# A nanobody against a bacterial Myb-like domain-containing protein

Target, a bacterial Myb-like domain-containing protein: MDTTSNNTMQQDQEESKRTYRHWTTLEDRKLLELRNSGMKFRHIAEQLSRTPISVEKRYRKILKGDI

Starting nanobody, numbered sequentially along the chain: QVKLEESGGGLVQAGRSLRLSCAASEHYFSVILMGWFRQAPGKERESVAVIGWGDGITSYADSVKGRFTISRDNAKKTLYLQMNSLKPEDTAVYYCAARTAENLGFVSWGQGTQVTVSS

Structure prediction before any mutation:
């Protein structure tokens, strides 16, 4: 579980779906599968309802072994 | 699942180069990431270099940037590590590792190949 989450009790719940949403194991698997098939980060972002920057940062974090 | 076998280790003088190879077999089609890791005596295993198998995007430890190059040959199902300008602190057992999308991390590992760099 991602322990660096935002404090959701102090923030609007609506923002969690776009800006403060934690990455799940299922999303990580999907990211890896789509990227390995050749999909560009912007298209992966559309499928996951995330920004391309968030997707690329997550991918690079996985490569580094931080997660 | 994926069977990995490293080769190319040995004893070399500081400043020289060495190339490691890792042959992948069985269930290779499911590999998403591959990488090289190393462990020196008394130290924790550390990531050296990782490559996205499909996209070729790489990540390197700061200690090896500019000296080591990870690469792959998809047709031969082989991962390489070119190690230039070797230093005594590069002495370690080097492991090839693979990750599939279903796993949280690197779960397939080779037996390791020793690299010893003498000054």
């Amino acid at each position: 579980m991602d322990t660096t989450s935002n404090n959701t009790m102090q923030q609007d719940q609506e923002e969690s779906k776009r800006t403060y949403r934690h990455w799940t194991t299922l999303e990580d698997r999907k990211l890896l599968e789509l990227r390995n098939s050749g999909m560009k980060f912007r298209h992966i972002a559309e499928q996951l309802s995330r920004t391309p920057i968030s997707v690329e940062k997550r991918y690079r974090k996985i490569l580094k072994g931080d997660i | 699942q994926v069977k990995l076998e490293e080769s190319g280790g040995g004893l070399v003088q500081a400043g020289r180069s060495l190339r490691l190879s890792c042959a992948a077999s069985e269930h290779y089609f499911s590999v998403i990431l591959m990488g090289w890791f190393r462990q020196a005596p008394g130290k924790e295993r550390e990531s050296v270099a990782v490559i996205g198998w499909g996209d070729g995007i790489t990540s390197y430890a700061d200690s090896v940037k500019g000296r080591f190059t990870i690469s792959r040959d998809n047709a031969k199902k082989t991962l390489y590590l070119q190690m230039n300008s070797l230093k005594p602190e590069d002495t370690a057992v080097y492991y090839c590792a693979a990750r599939t999308a279903e796993n949280l991390g690197f779960v397939s590992w080779g037996q390791g190949t020793q690299v010893t760099v003498s000054s």

All structures and binding effects described here are computed predictions, and none has been measured.

## The CDR loops along the target's helices

The first mutant carries Ile32Val, in CDR1, where the isoleucine rests against the target's Leu32 and Asn36. The modelled interaction gets much stronger, and this becomes the template, the design on which further mutations are made. Valine keeps both partners, and the binder's Val31 gains a backbone hydrogen bond to Asn36. Removing one carbon probably lets the loop settle closer to the helix.

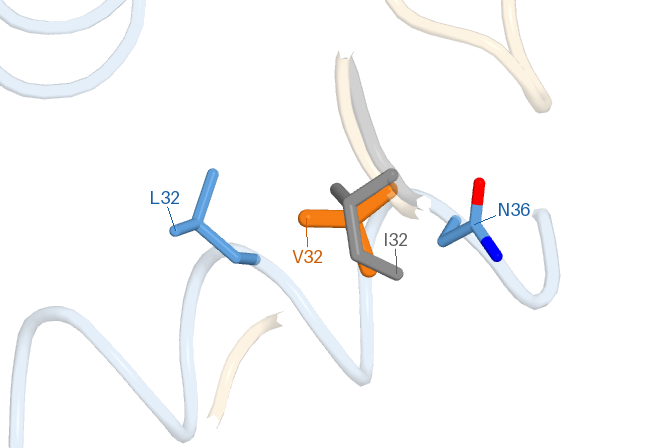
Ile32Val beside Leu32 and Asn36, with the old side chain in gray, the new one in orange and target residues in blue. In every panel, a dashed line is a polar contact in that particular model; the discussion ignores those that don't recur across predictions.

Next come Leu33His, Gly54Pro and Ala101Leu together. In the template, Leu33 touches target Leu32 and Leu63, the Gly54 backbone hydrogen-bonds to Asn36, and Ala101 meets Glu33. The modelled interaction is far weaker. His33 hydrogen-bonds to target Tyr59 and the Leu101 backbone to Arg29, but the binder loses its bonds from positions 31 and 54 to Asn36 and from Asp55 to Tyr59. The new bonds may be a poor trade, though no single mutation can be blamed.

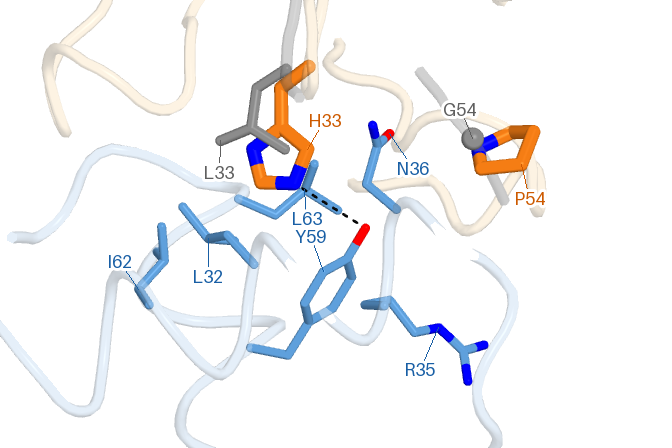
Leu33His and Gly54Pro near target Leu32, Asn36, Tyr59 and Leu63.

Thr58Ile changes a CDR2 residue that only grazes the target's Arg60 and Leu63. It weakens the modelled interaction. Isoleucine still just brushes Leu63, and the binder's Arg99 gains a hydrogen bond to the Ile67 backbone, so the contacts offer no clear explanation.

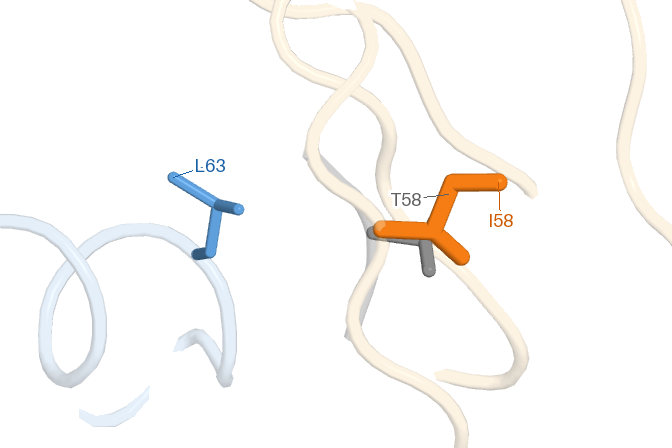
Thr58Ile beside target Leu63.

Val31Ser, Gly54Asp and Leu104Ile alter two residues whose backbones bond to target Asn36, plus a CDR3 leucine lying against Thr25. Here the modelled interaction falls sharply, and the nanobody cannot be placed reliably. Disturbing both partners of Asn36 is a plausible cause, but the mutations cannot be separated.

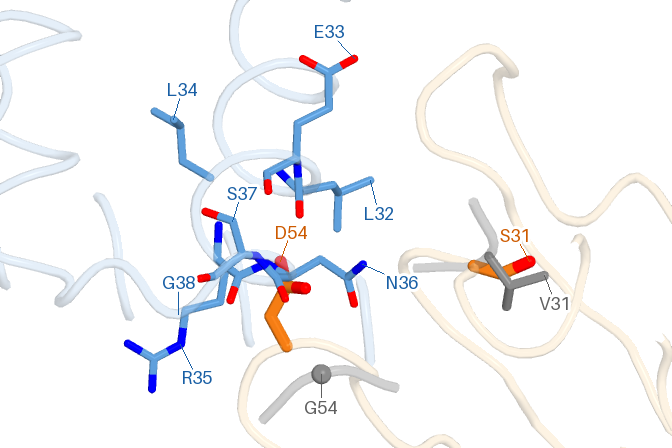
Gly54Asp and Val31Ser, laid onto the template's pose, along target residues Leu32 to Gly38.

The next mutant combines Gly52Val, Ala101Ile and Leu104Gly. Gly52 sits at the fringe of target Tyr59 and Leu63, Ala101 touches Glu33, and Leu104 touches Thr25. The result is a much weaker modelled interaction. The pose shifts, with Val52 reaching Leu63 and Ile101 lying among Asp28, Arg29, Leu32 and Ile62, while Gly104 holds nothing steadily. The binder's Leu33 leaves Leu32 and Leu63, suggesting that the redistributed bulk displaces useful hydrophobic contacts.

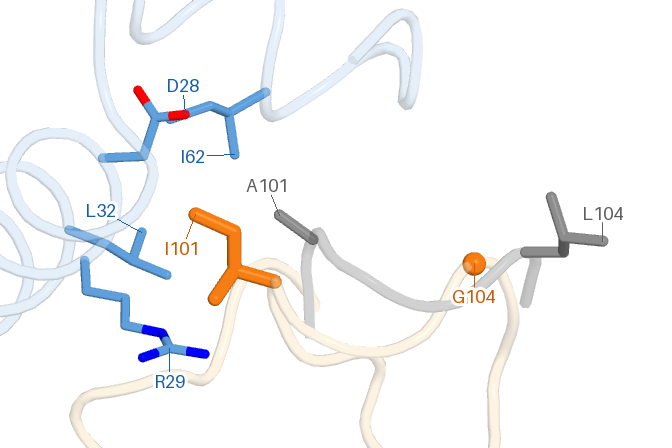
Ala101Ile and Leu104Gly near target Asp28, Arg29, Leu32 and Ile62, with the old binder laid onto the new pose.

Val31Lys, on its own, replaces the CDR1 valine whose backbone bonds to target Asn36. The modelled interaction weakens greatly, and no dependable binding arrangement emerges. Lysine could in principle make the same backbone bond, so the compact valine may matter for shaping the loop.

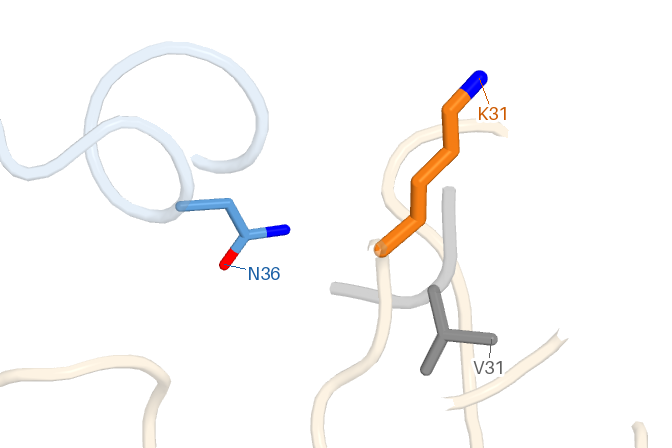
Val31Lys beside target Asn36.

## CDR2 beside the target's Arg35 and Tyr59

Asp55Tyr replaces an aspartate that nestles against target Arg35 and Tyr59, forming a salt bridge with the first and a hydrogen bond with the second. A large drop in the modelled interaction follows. The ring lies against Arg35 and Gly38 but makes neither polar link. This site appears to need the short carboxylate's charge and reach.

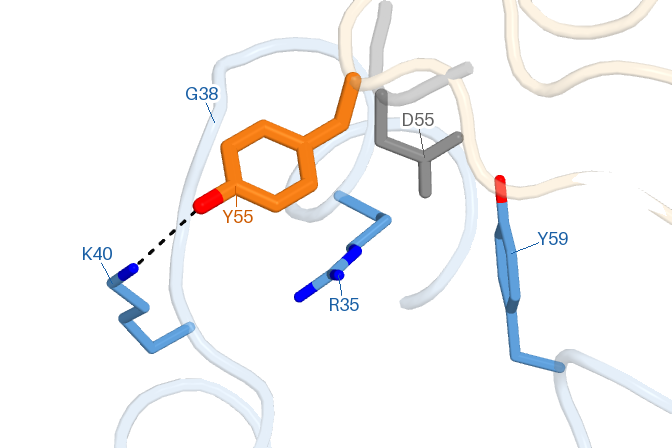
Asp55Tyr among target Arg35, Gly38, Lys40 and Tyr59.

Ile57Leu reshapes a side chain touching the target's Phe41, Tyr59 and Leu63. The modelled interaction is essentially unchanged, and the template keeps isoleucine. Leucine holds Tyr59 and Leu63 and swaps Phe41 for Arg60, so either isomer seems able to cover this patch.

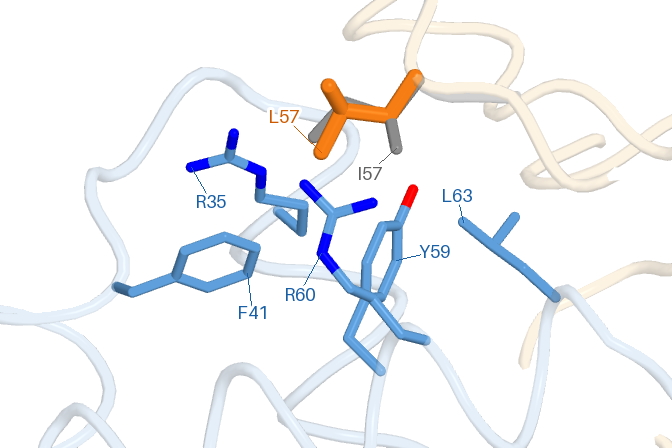
Ile57Leu near target Phe41, Tyr59, Arg60 and Leu63.

## CDR3 and the flank of CDR2

Arg99Leu changes a CDR3 arginine with only glancing contact to target Leu32 and Ile62. The modelled interaction becomes far weaker, leaving the nanobody's position uncertain. Such light contacts do not explain the loss; the arginine may support CDR3 or offer polar reach that leucine lacks.

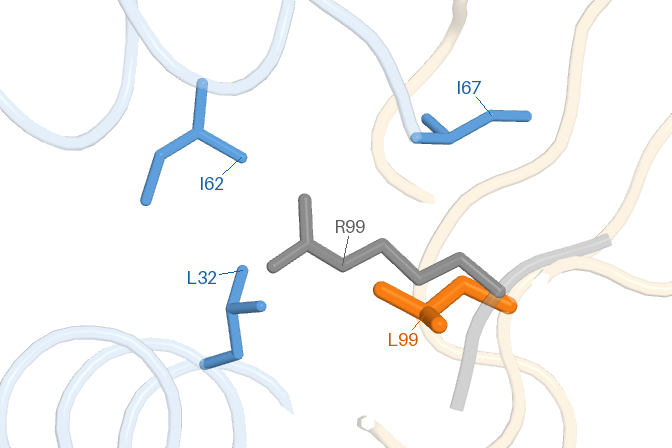
Arg99Leu near target Leu32, Ile62 and Ile67.

In Ala101Glu, the residue replaced is the small one facing the target's Glu33. This mutant's modelled interaction is much weaker, with no trustworthy pose. Repulsion between the two glutamates is the likely reason.

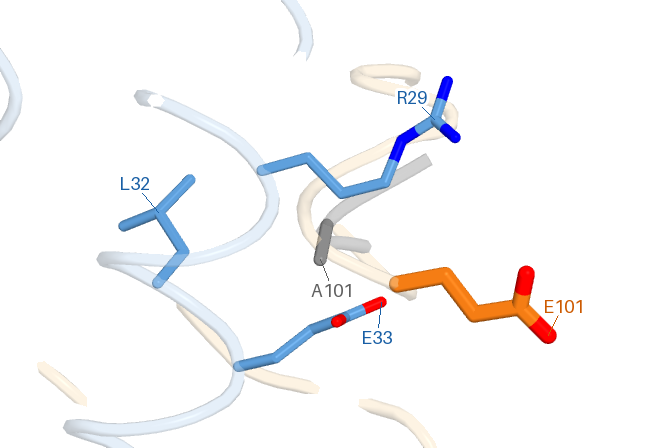
Ala101Glu, laid onto the template's pose, near target Arg29, Leu32 and Glu33.

Ser59Asn, Ala101Lys and Leu104Tyr arrive together, at residues touching target Leu63, Glu33 and Thr25 respectively. The modelled interaction gets stronger, and all three enter the template. Each keeps its partner, and Asn59 also reaches Lys64. The binder's Ser47 and Arg99 gain hydrogen bonds to the backbones of Lys64 and Ile67, and Arg99 settles against Leu32, while Ile57 loses Phe41. Lysine may complement Glu33, although no salt bridge appears and the gain belongs to the set.

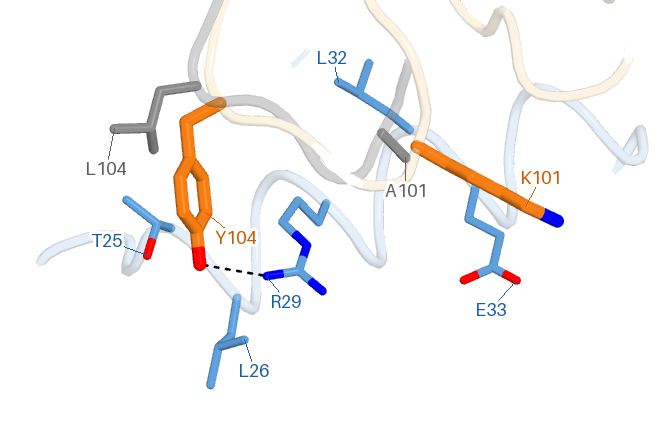
Ala101Lys and Leu104Tyr near target Thr25, Arg29, Leu32 and Glu33.

Asp55Met returns to the aspartate that links target Arg35 and Tyr59. With it the modelled interaction weakens drastically, and the complex has no reliable arrangement. Methionine, like tyrosine, is uncharged, which again points to the carboxylate as an anchor.

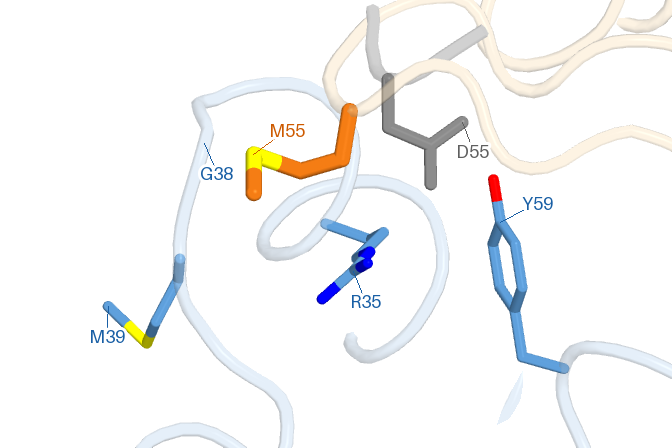
Asp55Met near target Arg35, Gly38, Met39 and Tyr59.

Phe106Trp enlarges a CDR3 ring that skims the target's Gly65. It strengthens the modelled interaction and is carried forward. Tryptophan itself only brushes Gly65 and Ile67, but the binder's Tyr104 now touches and hydrogen-bonds to Asp28, and its Leu33 reaches Tyr59. The benefit is probably indirect, through a better seating of the loops.

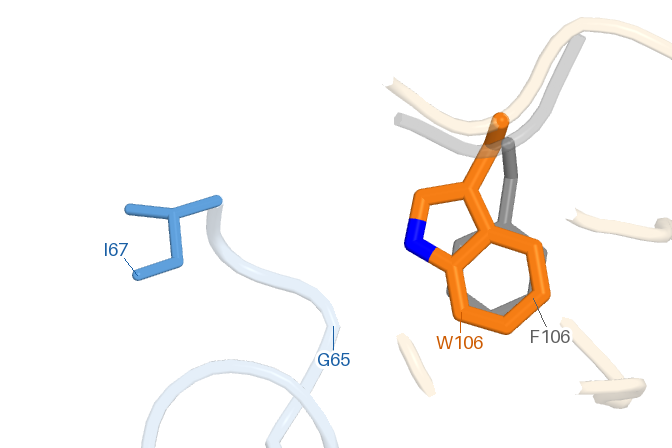
Phe106Trp beside target Gly65 and Ile67.

## The Thr25–Arg29 patch and the surface around Leu63

Tyr104Leu restores the original residue in place of a tyrosine that now spans target Thr25, Asp28 and Arg29 and hydrogen-bonds to Asp28. The modelled interaction gets weaker. Leucine retains Thr25 and Arg29 but misses Asp28, suggesting that the tyrosine's link to it is useful.

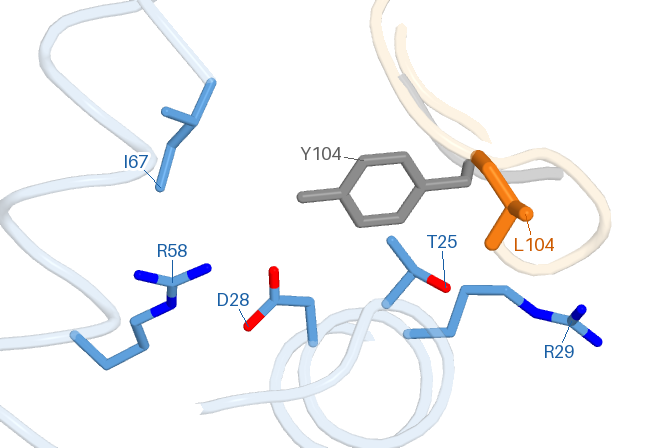
Tyr104Leu near target Thr25, Asp28 and Arg29.

Asn59Met lengthens the CDR2 residue lying against the target's Leu63 and Lys64. The modelled interaction drops steeply. Methionine keeps both and adds Arg60, yet the binder's Ser47 loses its bond to the Lys64 backbone and Arg99 leaves Leu32. The longer side chain may prop the surfaces apart.

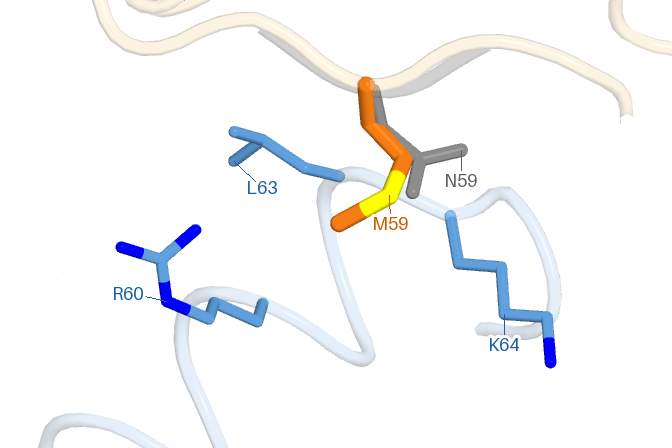
Asn59Met among target Arg60, Leu63 and Lys64.

Tyr104Asp puts an acid in place of the ring that bonds to target Asp28. The outcome is a weaker modelled interaction. Aspartate keeps Thr25 and forms a salt bridge with Arg29, but Asp28 is released, and the binder's Val31 loses its bond to Asn36. The charge pair apparently cannot make up for these losses.

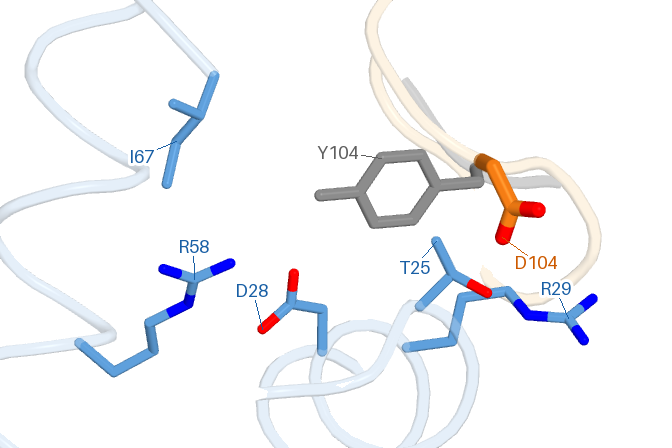
Tyr104Asp near target Thr25, Asp28 and Arg29.

Another mutant joins Val32Ile, Glu102Arg and Tyr104Arg. Val32 touches target Leu32 and Asn36, the Glu102 backbone bonds to Arg29, and Tyr104 covers Thr25, Asp28 and Arg29. Together they make the modelled interaction much weaker. Ile32 adds contact with Glu33, but Arg102 merely grazes Arg29 and Arg104 keeps only Thr25. Positive charge near Arg29 may be unwelcome, and the mutant also undoes the earlier favorable change at position 32.

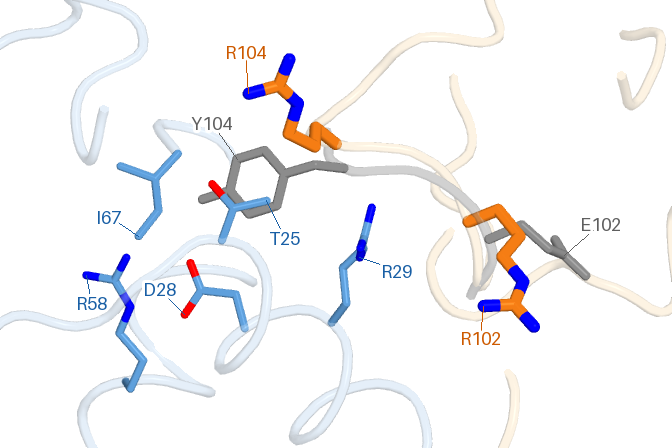
Tyr104Arg and Glu102Arg near target Thr25, Asp28, Arg29 and Arg58.

Leu33Phe, Asp55Arg and Asn59Asp change the leucine touching target Leu32, Tyr59 and Leu63, the aspartate bonded to Arg35 and Tyr59, and the asparagine beside Leu63 and Lys64. The modelled interaction is greatly weakened. In a shifted pose, Phe33 meets Leu32 and Asn36, Asp59 bonds to Tyr59 and Arg60, and Arg55 finds no lasting partner. The binder's Val31 and Val32 lose their hold. Reversing the charge opposite Arg35 is a likely contributor, given the single mutants at position 55.

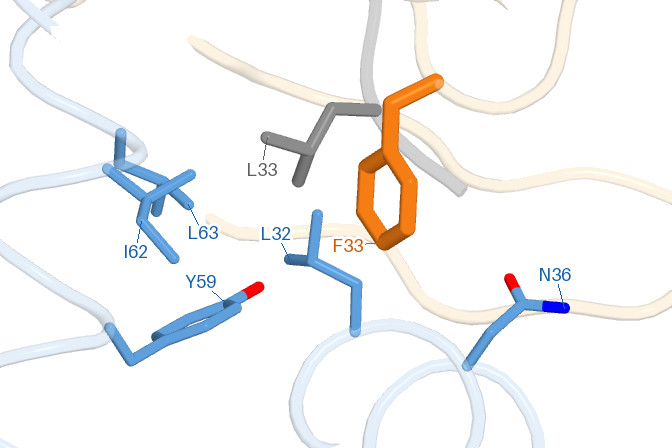
Leu33Phe near target Leu32, Asn36, Tyr59, Ile62 and Leu63.

Tyr104Trp substitutes a larger ring for the tyrosine over target Thr25, Asp28 and Arg29. This weakens the modelled interaction. Tryptophan touches Thr25, Arg29 and Ile67, while the binder's Arg99 slips off Leu32. Like leucine and aspartate it misses Asp28, so aromatic bulk alone seems insufficient.

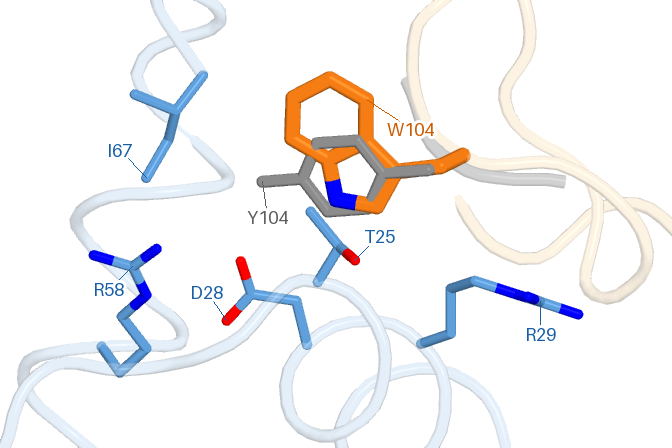
Tyr104Trp near target Thr25, Asp28, Arg29 and Ile67.

## What this target wants

The best design carries Ile32Val, Ser59Asn, Ala101Lys, Leu104Tyr and Phe106Trp. Its interface is confidently modelled, and its predicted interaction is far stronger than that of the starting nanobody.

Final nanobody: QVKLEESGGGLVQAGRSLRLSCAASEHYFSVVLMGWFRQAPGKERESVAVIGWGDGITNYADSVKGRFTISRDNAKKTLYLQMNSLKPEDTAVYYCAARTKENYGWVSWGQGTQVTVSS

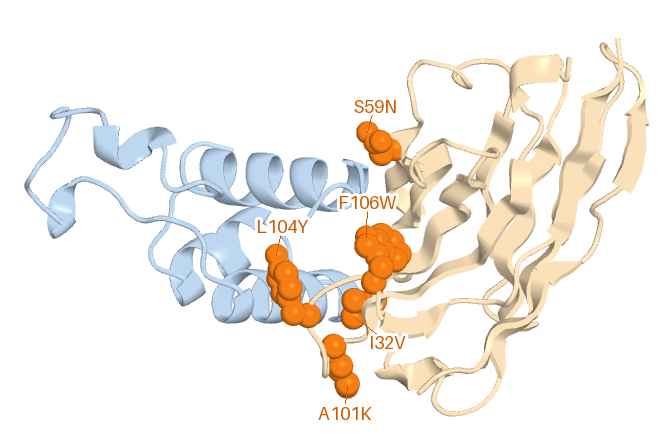
The final complex, with the target in pale blue, the binder in pale orange and the side chains that differ from the start as orange spheres.

The predictions favor modest aliphatic side chains over the target's Leu32, Tyr59 and Leu63: valine at binder position 32, leucine at 33, valine at 50, and isoleucine or leucine at 57. Around these, Val31 and Gly54 offer backbone hydrogen bonds to target Asn36, and Asp55 supplies a carboxylate for Arg35 and Tyr59. A small, neutral polar residue suits binder position 59, with Ser47 free to reach the target's Lys64 backbone.

In CDR3, the predictions favor Arg99 reaching the target's Ile67 backbone, the Glu102 backbone bonded to Arg29, Tyr104 bonded to Asp28, and tryptophan at 106. Lysine fits at 101, facing Glu33, though it is only tested alongside other mutations.

They argue against replacing the binder's Asp55, Arg99 or Tyr104, and against lysine at 31, isoleucine at 58, methionine at 59 or glutamate at 101. Extra contacts, even a salt bridge, tend not to improve predicted binding when they cost the existing hydrogen bonds.